Scientist: A phenylalanine sits beside an aspartate on a helix of our target, anaerobic ribonucleoside-triphosphate reductase. What does an antibody Fv need to cover them and the surrounding site?

The target is: MHILLDLVSKEIKMVVVIKRDGSNQPFDINKIVNAILSAQEKIGKSDFDQALQVSLQVQDKVIHDESITIPEMHEVVEYTLMENNLFPVAREYIAYRSHRDTLRGLGGQDA

The starting design is: VH: QVQLVQSGAEVKKPGASVKVSCKAFGYTFTNYIIHWVRQAPGQGLEWVGWIFPNDGNTNYAQKFQGRVTMTRDTSISTAYMELSRLRSDDTAVYYCARPGNEFNDIGIWGQGTMVTVSS VL: DIQMTQSPSSVSASVGDRVTIACRASESIFYQVNWYQQRPGKAPQLLIYAARYLASGVPSRFSGSGSGTDFTLTINSLQPEDFATYYCQQFVNERSTFGGGTKLEIK

Backbone model:
Amino acid sequence: MHILLDLVSKEIKMVVVIKRDGSNQPFDINKIVNAILSAQEKIGKSDFDQALQVSLQVQDKVIHDESITIPEMHEVVEYTLMENNLFPVAREYIAYRSHRDTLRGLGGQDA
Amino acid sequence: QVQLVQSGAEVKKPGASVKVSCKAFGYTFTNYIIHWVRQAPGQGLEWVGWIFPNDGNTNYAQKFQGRVTMTRDTSISTAYMELSRLRSDDTAVYYCARPGNEFNDIGIWGQGTMVTVSS
Amino acid sequence: DIQMTQSPSSVSASVGDRVTIACRASESIFYQVNWYQQRPGKAPQLLIYAARYLASGVPSRFSGSGSGTDFTLTINSLQPEDFATYYCQQFVNERSTFGGGTKLEIK
């Protein structure tokens, strides 16, 4: 929590997220936390504190950018999971993303 | 320092509209959503909606759909909330607020704008 | 919109008492609850985030718990400055709802 307090006193900038359709949305750390929790749950290791700590690290990595795309955000999450030696969680996170990409390719749609 | 400064109190008659302003200081206005929350005298907090000043996108509570419009002017770092077809039960203090540094909080609040609707 | 039901609506208690305030969501919201303290004539202030984490500067006598639909705020050993109104808030799906509030009054 001290890191967040330091960032407030330094007037931190919040990154804008660029969705796959090109539209913008505000940065929402909750979406990162939920994605990590989902991956943890698939391996039977739900751990909210861990998901929150990784998500805060992701936020710190991206907060100073003007914008970030969804694919770039996923790469930061994956890298951060691996930095924390959370390889089983990272594997599930990557596997889910790869499955969604395959479905998009087969459907010829969106995103 | 981060600060939200709101326009002054308004007195309106039923059926009129009111537009409250919220000027942002000390941060990048376009990077944070602005929530609007109201509180009738002696009552609880009621979320009205938010605007994302970057692109003007909005999200309104179901209760206010069709009566509320949120806009912004990025050149003066100001958000607006307009509530139409006012009724006496719209009498409340209206706050603008942005997320603080904590998890999805409504953490930095304006001083509030009293809107009184009376015949 | 998800409904947040707070109970009790008011509590009368003494300095030194332990108080528990409950909040129930109309559907599962996992951990997506914040708690706010509001003193008369003031804007609300964040007290607890993500169901159980203390906001910066909040005394350790405050704690939060729960997940899913049922959440509690506990104040151990009430102090004079704790007599205020408390709100829970959900923030699922980029929307928000406050509970009806719990007014904590000195006995």
């Amino acid at each position: 929590m001290h890191i967040l307090l330091d960032l407030v006193s330094k007037e931190i900038k919040m990154v804008v997220v660029i969705k796959r359709d090109g539209s913008n949305q505000p940065f929402d750390i909750n979406k990162i936390v939920n994605a990590i929790l989902s991956a943890q749950e698939k391996i039977g290791k739900s751990d909210f504190d861990q998901a929150l700590q990784v998500s805060l690290q992701v936020q710190d990595k991206v907060i100073h950018d003007e914008s970030i795309t969804i694919p770039e955000m996923h790469e930061v999450v994956e890298y951060t999971l691996m930095e924390n030696n959370l390889f089983p969680v990272a594997r599930e996170y990557i596997a889910y993303r790869s499955h969604r990409d395959t479905l998009r390719g087969l459907g010829g749609q969106d995103a | 320092q981060v600060q939200l400064v709101q326009s002054g109190a308004e007195v309106k008659k039923p059926g009129a509209s009111v537009k409250v302003s919220c000027k942002a200081f000390g941060y990048t206005f376009t990077n944070y959503i602005i929530h609007w929350v109201r509180q009738a005298p002696g009552q609880g907090l009621e979320w009205v909606g938010w605007i994302f000043p970057n692109d003007g996108n909005t999200n309104y509570a179901q209760k206010f759909q069709g009566r509320v419009t949120m806009t912004r002017d990025t050149s003066i770092s100001t958000a607006y909330m307009e509530l139409s077809r006012l009724r006496s039960d719209d009498t409340a203090v209206y706050y603008c607020a942005r997320p603080g540094n904590e998890f999805n909080d409504i953490g930095i609040w304006g001083q509030g704008t009293m809107v009184t609707v009376s015949s | 919109d998800i409904q947040m039901t707070q109970s009790p609506s008011s509590v009368s208690a003494s300095v030194g008492d332990r108080v528990t305030i409950a909040c129930r969501a109309s559907e599962s919201i996992f951990y997506q609850v914040n708690w706010y303290q509001q003193r008369p004539g003031k804007a609300p202030q964040l007290l607890i985030y993500a169901a159980r984490y203390l906001a910066s500067g909040v005394p350790s006598r405050f704690s939060g718990s729960g997940s899913g639909t049922d959440f509690t705020l506990t104040i151990n050993s009430l102090q004079p400055e704790d007599f205020a109104t408390y709100y829970c808030q959900q923030f699922v799906n980029e929307r928000s709802t406050f509970g009806g509030g719990t007014k904590l009054e000195i006995k």

Colleague: All structures and binding effects here are predictions, not measurements. Numbering is sequential along each chain. Antibody residues are marked heavy or light; the rest, like that F48 and D49, are the target's.

Scientist: The first trial is heavy E102->S, in CDR-H3, where the glutamate has no steady contact. What happens?

Colleague: It is predicted to strengthen binding and enters the parent sequence. Serine rests against target F27 and I29, pairs backbones with I29 and hydrogen-bonds to Q59. Its small size probably lets the loop settle closer.

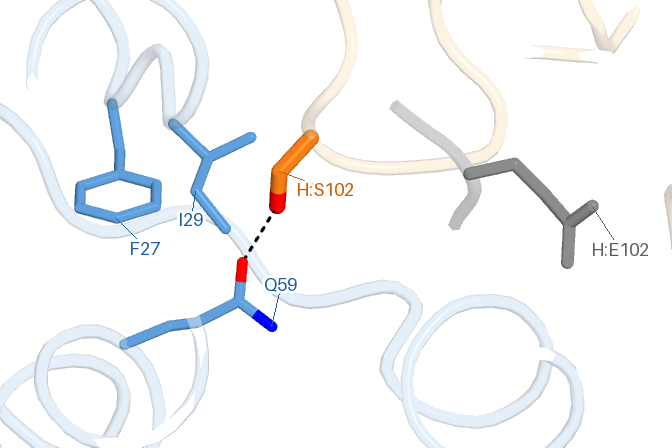
Heavy E102->S near target F27, I29 and Q59, with the old side chain gray, the new orange and the target blue. Only one of the repeated predictions is pictured each time, with dashes for its possible hydrogen bonds; some don't hold up in repeat predictions, and the text doesn't count them.

Scientist: And light Y53->L? This CDR-L2 tyrosine touches target F48 and L52 and hydrogen-bonds to D49.

Colleague: That is expected to hurt badly. No reliable pose emerges, perhaps because leucine supplies neither ring nor hydroxyl.

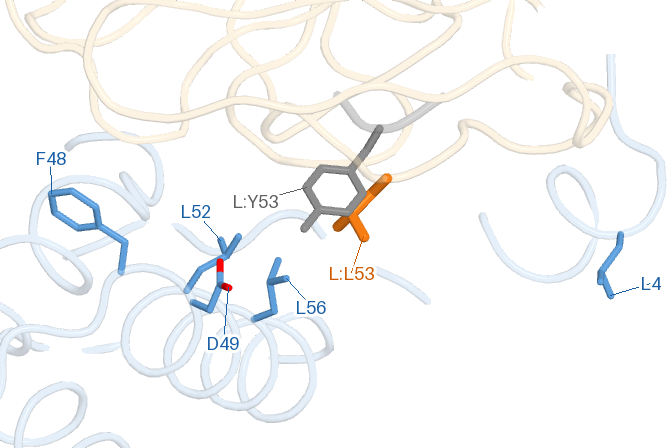
Light Y53->L beside target F48, D49 and L52.

Scientist: What about heavy N54->L, D55->L and F103->K together? The first two hydrogen-bond to target N24; the phenylalanine meets V8, I29 and L52.

Colleague: They are predicted to be very harmful, leaving the placement uncertain. Lost hydrogen bonds or a charge in a hydrophobic patch could be responsible.

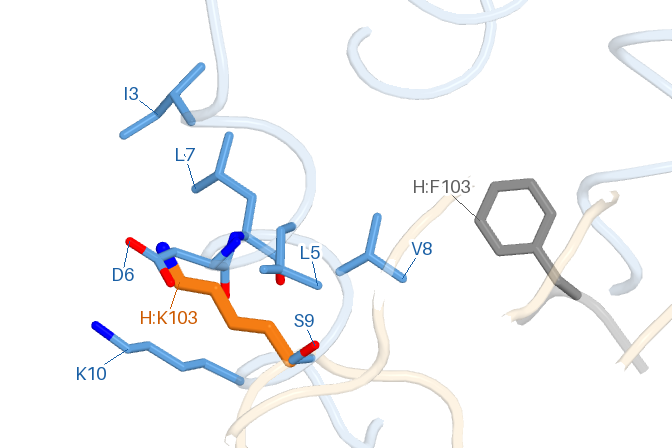
Heavy F103->K, overlaid on the parent pose near target L5 and V8.

Scientist: Heavy S102->W replaces the serine against target F27, I29 and Q59. How does it fare?

Colleague: It is predicted to weaken binding. The pose is unresolved, but tryptophan is plausibly too bulky.

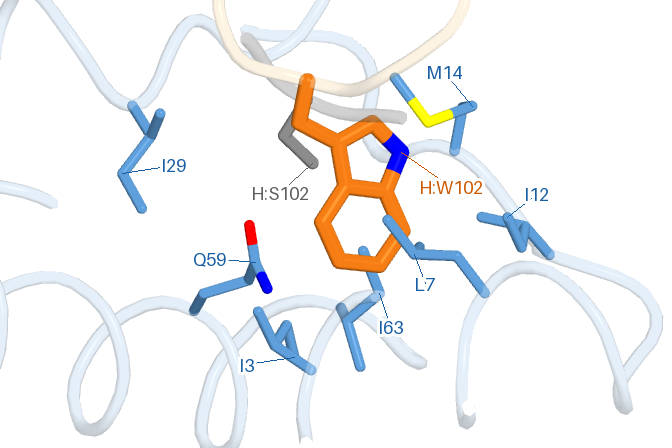
Heavy S102->W near target M14, I29 and Q59.

Scientist: Take heavy F52->V with light Y31->I and R52->P. The phenylalanine covers target V16 and N24 through P26, the tyrosine meets N30, V33, L37 and F48, and the arginine pairs with D49.

Colleague: This is expected to be a much weaker binder, with no dependable pose. Removing two rings and a salt bridge probably strips too much away, though their shares are unknown.

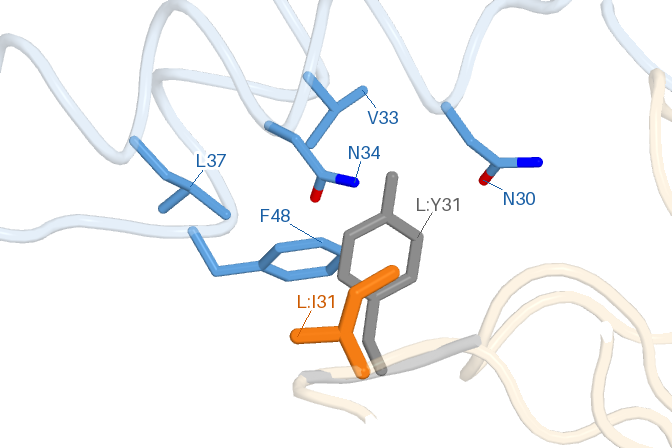
Light Y31->I, overlaid on the parent pose by target N30, V33, L37 and F48.

Scientist: Light F91->N changes a CDR-L3 residue with no steady target contact. Does it matter?

Colleague: It is predicted to be very helpful and joins the parent sequence. Asparagine only grazes target N30, and heavy N104 loses its hydrogen bond to D28, so the contacts don't explain the gain.

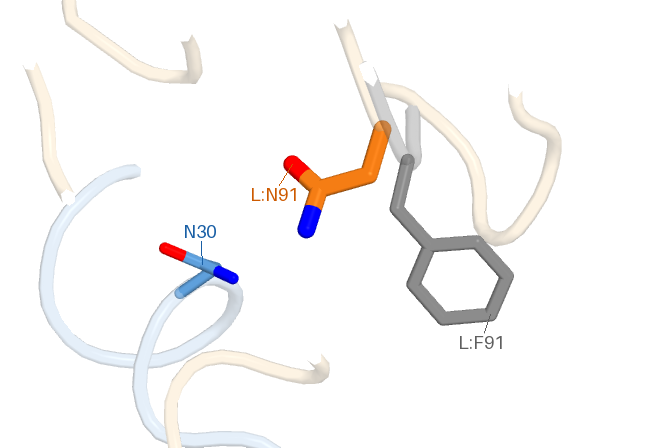
Light F91->N near target N30.

Scientist: How about heavy N101->F and S102->Q with light Y31->F? The asparagine has no regular partner, the serine meets target F27, I29 and Q59, and the tyrosine here touches F48.

Colleague: The set is expected to hurt greatly, and no clear pose forms. Glutamine may crowd the serine's niche, but this trial doesn't isolate it.

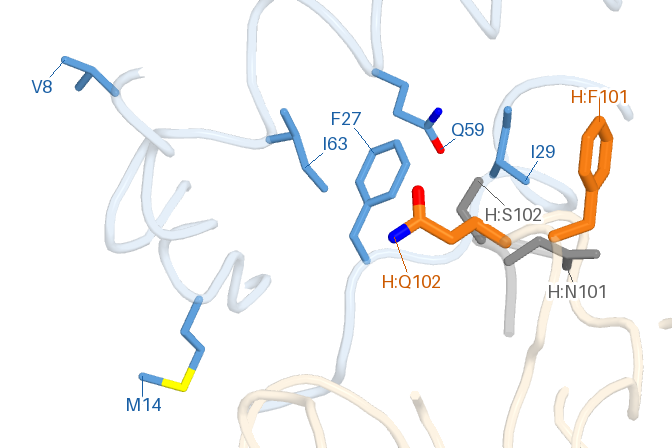
Heavy S102->Q and N101->F near target F27, I29 and Q59.

Scientist: Consider heavy N31->S and D55->N with light Y49->L. The heavy residues hydrogen-bond to the backbones of target M14 and N24, respectively; the framework tyrosine brushes L4 and L5.

Colleague: Together they are expected to help, and the parent sequence takes all three. Both bonds persist, serine adds contact with K13, and leucine skims L5. Heavy Y27 and T28 now engage target I12, so a better-seated CDR-H1 may be the reason, though no single mutation earns the credit.

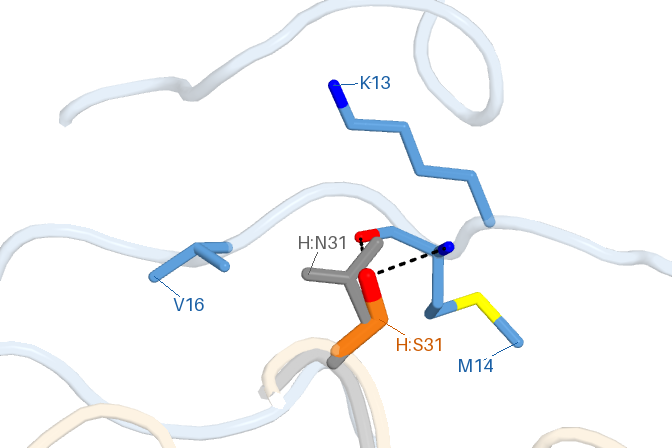
Heavy N31->S beside target K13, M14 and V16.

Scientist: What does heavy F52->G do to the CDR-H2 contact with target V16 and N24 through P26?

Colleague: It is predicted to weaken binding sharply. Glycine makes no lasting contact, the pose shifts, and heavy Y27 and T28 release I12. The ring apparently anchors this side.

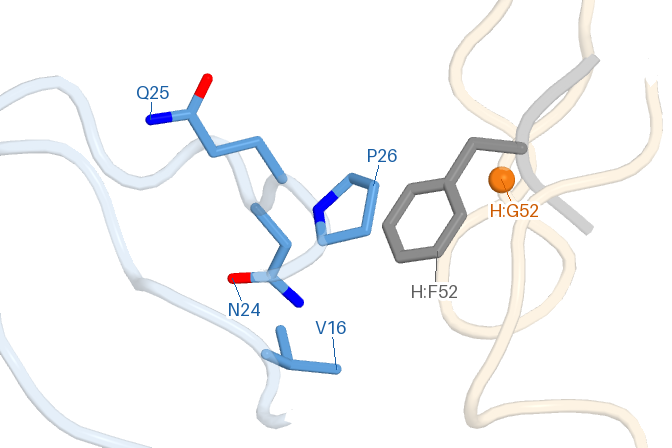
Heavy F52->G by target V16, N24, Q25 and P26.

Scientist: And light R52->F, at the salt bridge to target D49?

Colleague: It is predicted to be harmless, but isn't kept. Phenylalanine lies against target H2 and F48, perhaps offsetting the lost charge pair.

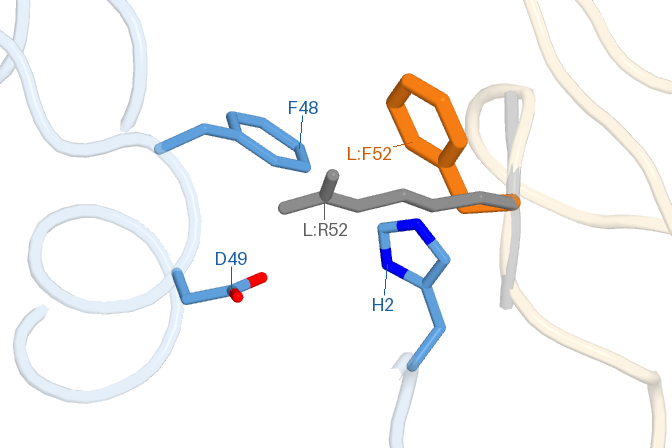
Light R52->F near target H2, F48 and D49.

Scientist: Heavy F103->H changes the ring touching target L5, I29 and L52. What follows?

Colleague: A much weaker binder is expected, without a trustworthy pose. Histidine is probably too polar for that aliphatic patch.

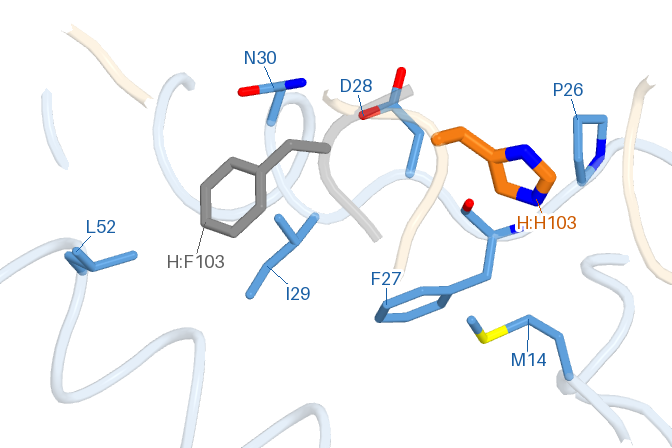
Heavy F103->H, overlaid on the parent pose near target I29, N30 and L52.

Scientist: Next is heavy S31->D with light R52->S and E94->F. The serine touches target K13 and M14; the others form salt bridges with D49 and K31.

Colleague: The combination is predicted to be very harmful, and its pose is uncertain. Losing both bridges may matter, as may the new aspartate's charge.

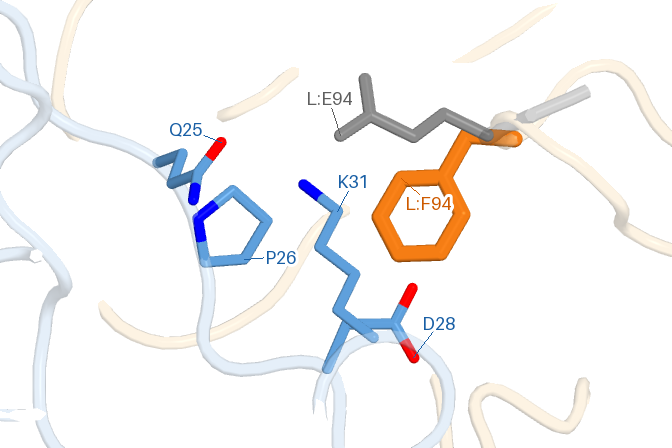
Light E94->F, overlaid on the parent pose near target D28 and K31.

Scientist: What of light L54->H, where the leucine pairs backbones with target L5?

Colleague: Binding is predicted to stay about the same, and the parent sequence stands. Histidine meets target H2 and L4 while heavy F103 loses L5, possibly an even trade.

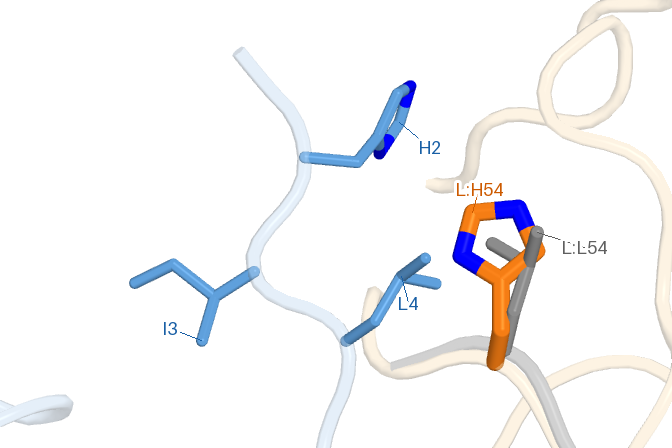
Light L54->H beside target H2, I3 and L4.

Scientist: And heavy T28->S? Threonine touches target K13 and bonds to I12's backbone through both backbone and side chain.

Colleague: It is predicted to be neutral and isn't carried forward. Serine keeps the backbone pairing and K13 contact, suggesting the side-chain bond is dispensable.

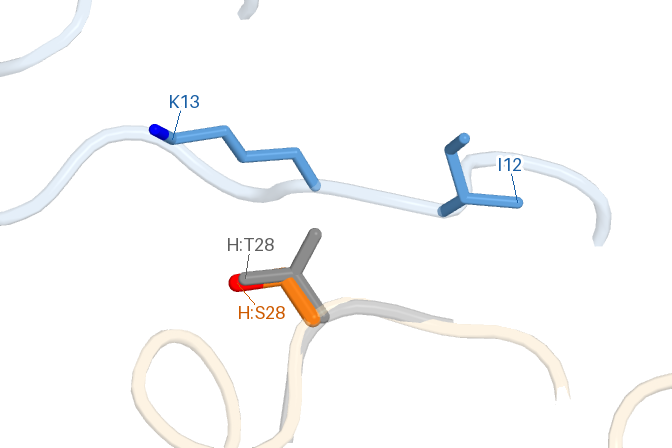
Heavy T28->S beside target I12 and K13.

Scientist: Take heavy Y32->V and S102->N with light L54->Y. The tyrosine meets target E11 and M14, the serine F27, I29 and Q59, and the leucine L5.

Colleague: They are expected to hurt severely. In a shifted pose, the light chain gains contacts with H2 and I3, but valine holds nothing and CDR-H1 loses I12. Asparagine retains serine's hydrogen bonds, so those alone seem insufficient.

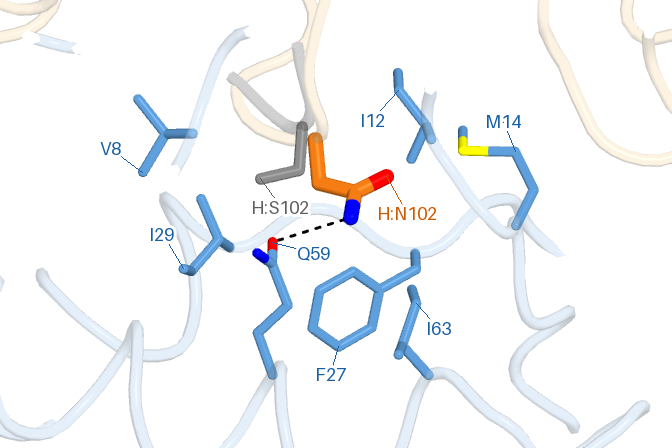
Heavy S102->N near target F27, I29 and Q59.

Scientist: How about heavy Y27->W with light Q32->L and L54->F? The tyrosine touches target I12, the glutamine N30 and N34, and the leucine L5.

Colleague: This is expected to be a far weaker binder. Phenylalanine adds contacts with H2 and I3, but the hydrogen bond to N34 goes, and heavy W27 and T28 both disengage. Those losses probably outweigh the gains.

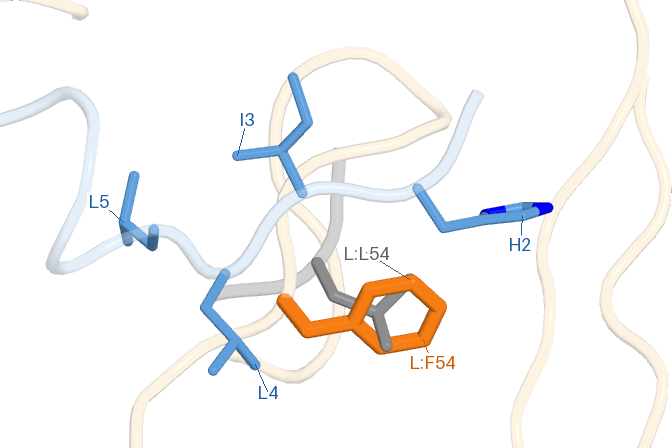
Light L54->F along target H2 through L5.

Scientist: What does heavy S102->N do alone, at target F27, I29 and Q59?

Colleague: It is predicted to weaken binding greatly. The pose moves, asparagine meets V8 instead, and CDR-H1 lets go of I12. Even a modest enlargement seems too much here.

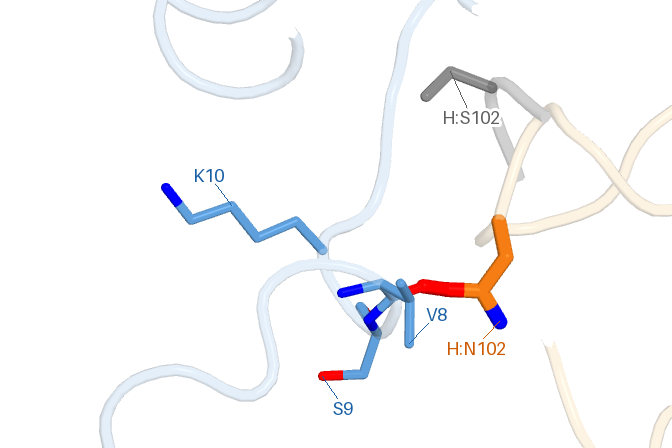
Heavy S102->N near target V8, S9 and K10, with the parent overlaid on the new pose.

Scientist: And heavy Y27->D and F103->M with light Y53->T? The heavy tyrosine touches target I12, the phenylalanine L5, I29 and L52, and the light tyrosine H2, L5, F48, D49 and L52.

Colleague: They are predicted to be very harmful. The antibody shifts, aspartate only grazes I12, methionine loses L5 and L52, and threonine keeps just L5. The replacements probably cannot cover what the rings do.

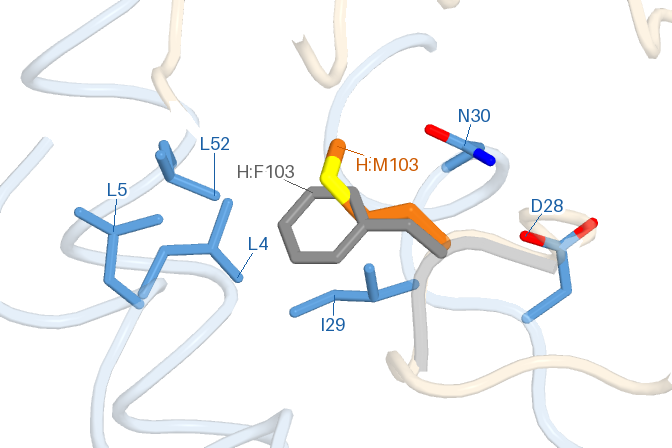
Heavy F103->M near target L5, I29 and L52.

Scientist: Which design comes out best?

Colleague: The one with heavy N31->S, D55->N and E102->S plus light Y49->L and F91->N. It is expected to be a much stronger binder than the start, and its interface is confidently modelled.

Its sequence is: VH: QVQLVQSGAEVKKPGASVKVSCKAFGYTFTSYIIHWVRQAPGQGLEWVGWIFPNNGNTNYAQKFQGRVTMTRDTSISTAYMELSRLRSDDTAVYYCARPGNSFNDIGIWGQGTMVTVSS VL: DIQMTQSPSSVSASVGDRVTIACRASESIFYQVNWYQQRPGKAPQLLILAARYLASGVPSRFSGSGSGTDFTLTINSLQPEDFATYYCQQNVNERSTFGGGTKLEIK

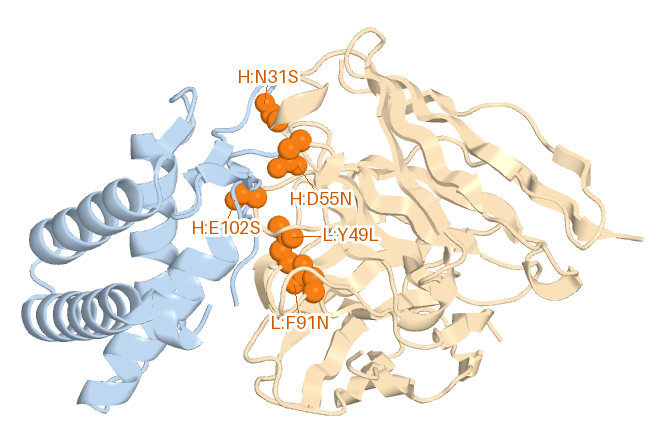
The final complex, with the target pale blue, the binder pale orange and side chains differing from the start as orange spheres.

Scientist: So what does this target want?

Colleague: The predictions favor phenylalanine at heavy 52 over target V16 and P26, phenylalanine at heavy 103 against L5, I29 and L52, and tyrosine at light 53 spanning F48 and D49. They prefer a small serine at heavy 102, beside I29 and Q59, and asparagine over phenylalanine at light 91, for unclear reasons.

Less directly, they support keeping CDR-H1 along target I12 through M14, light Y31 and Q32 on the helix bearing N30 and N34, and light E94 paired with K31. Heavy 28 and light 52 and 54 each allow some change. They argue against enlarging heavy 102, shrinking the aromatic anchors or putting a polar side chain at heavy 103.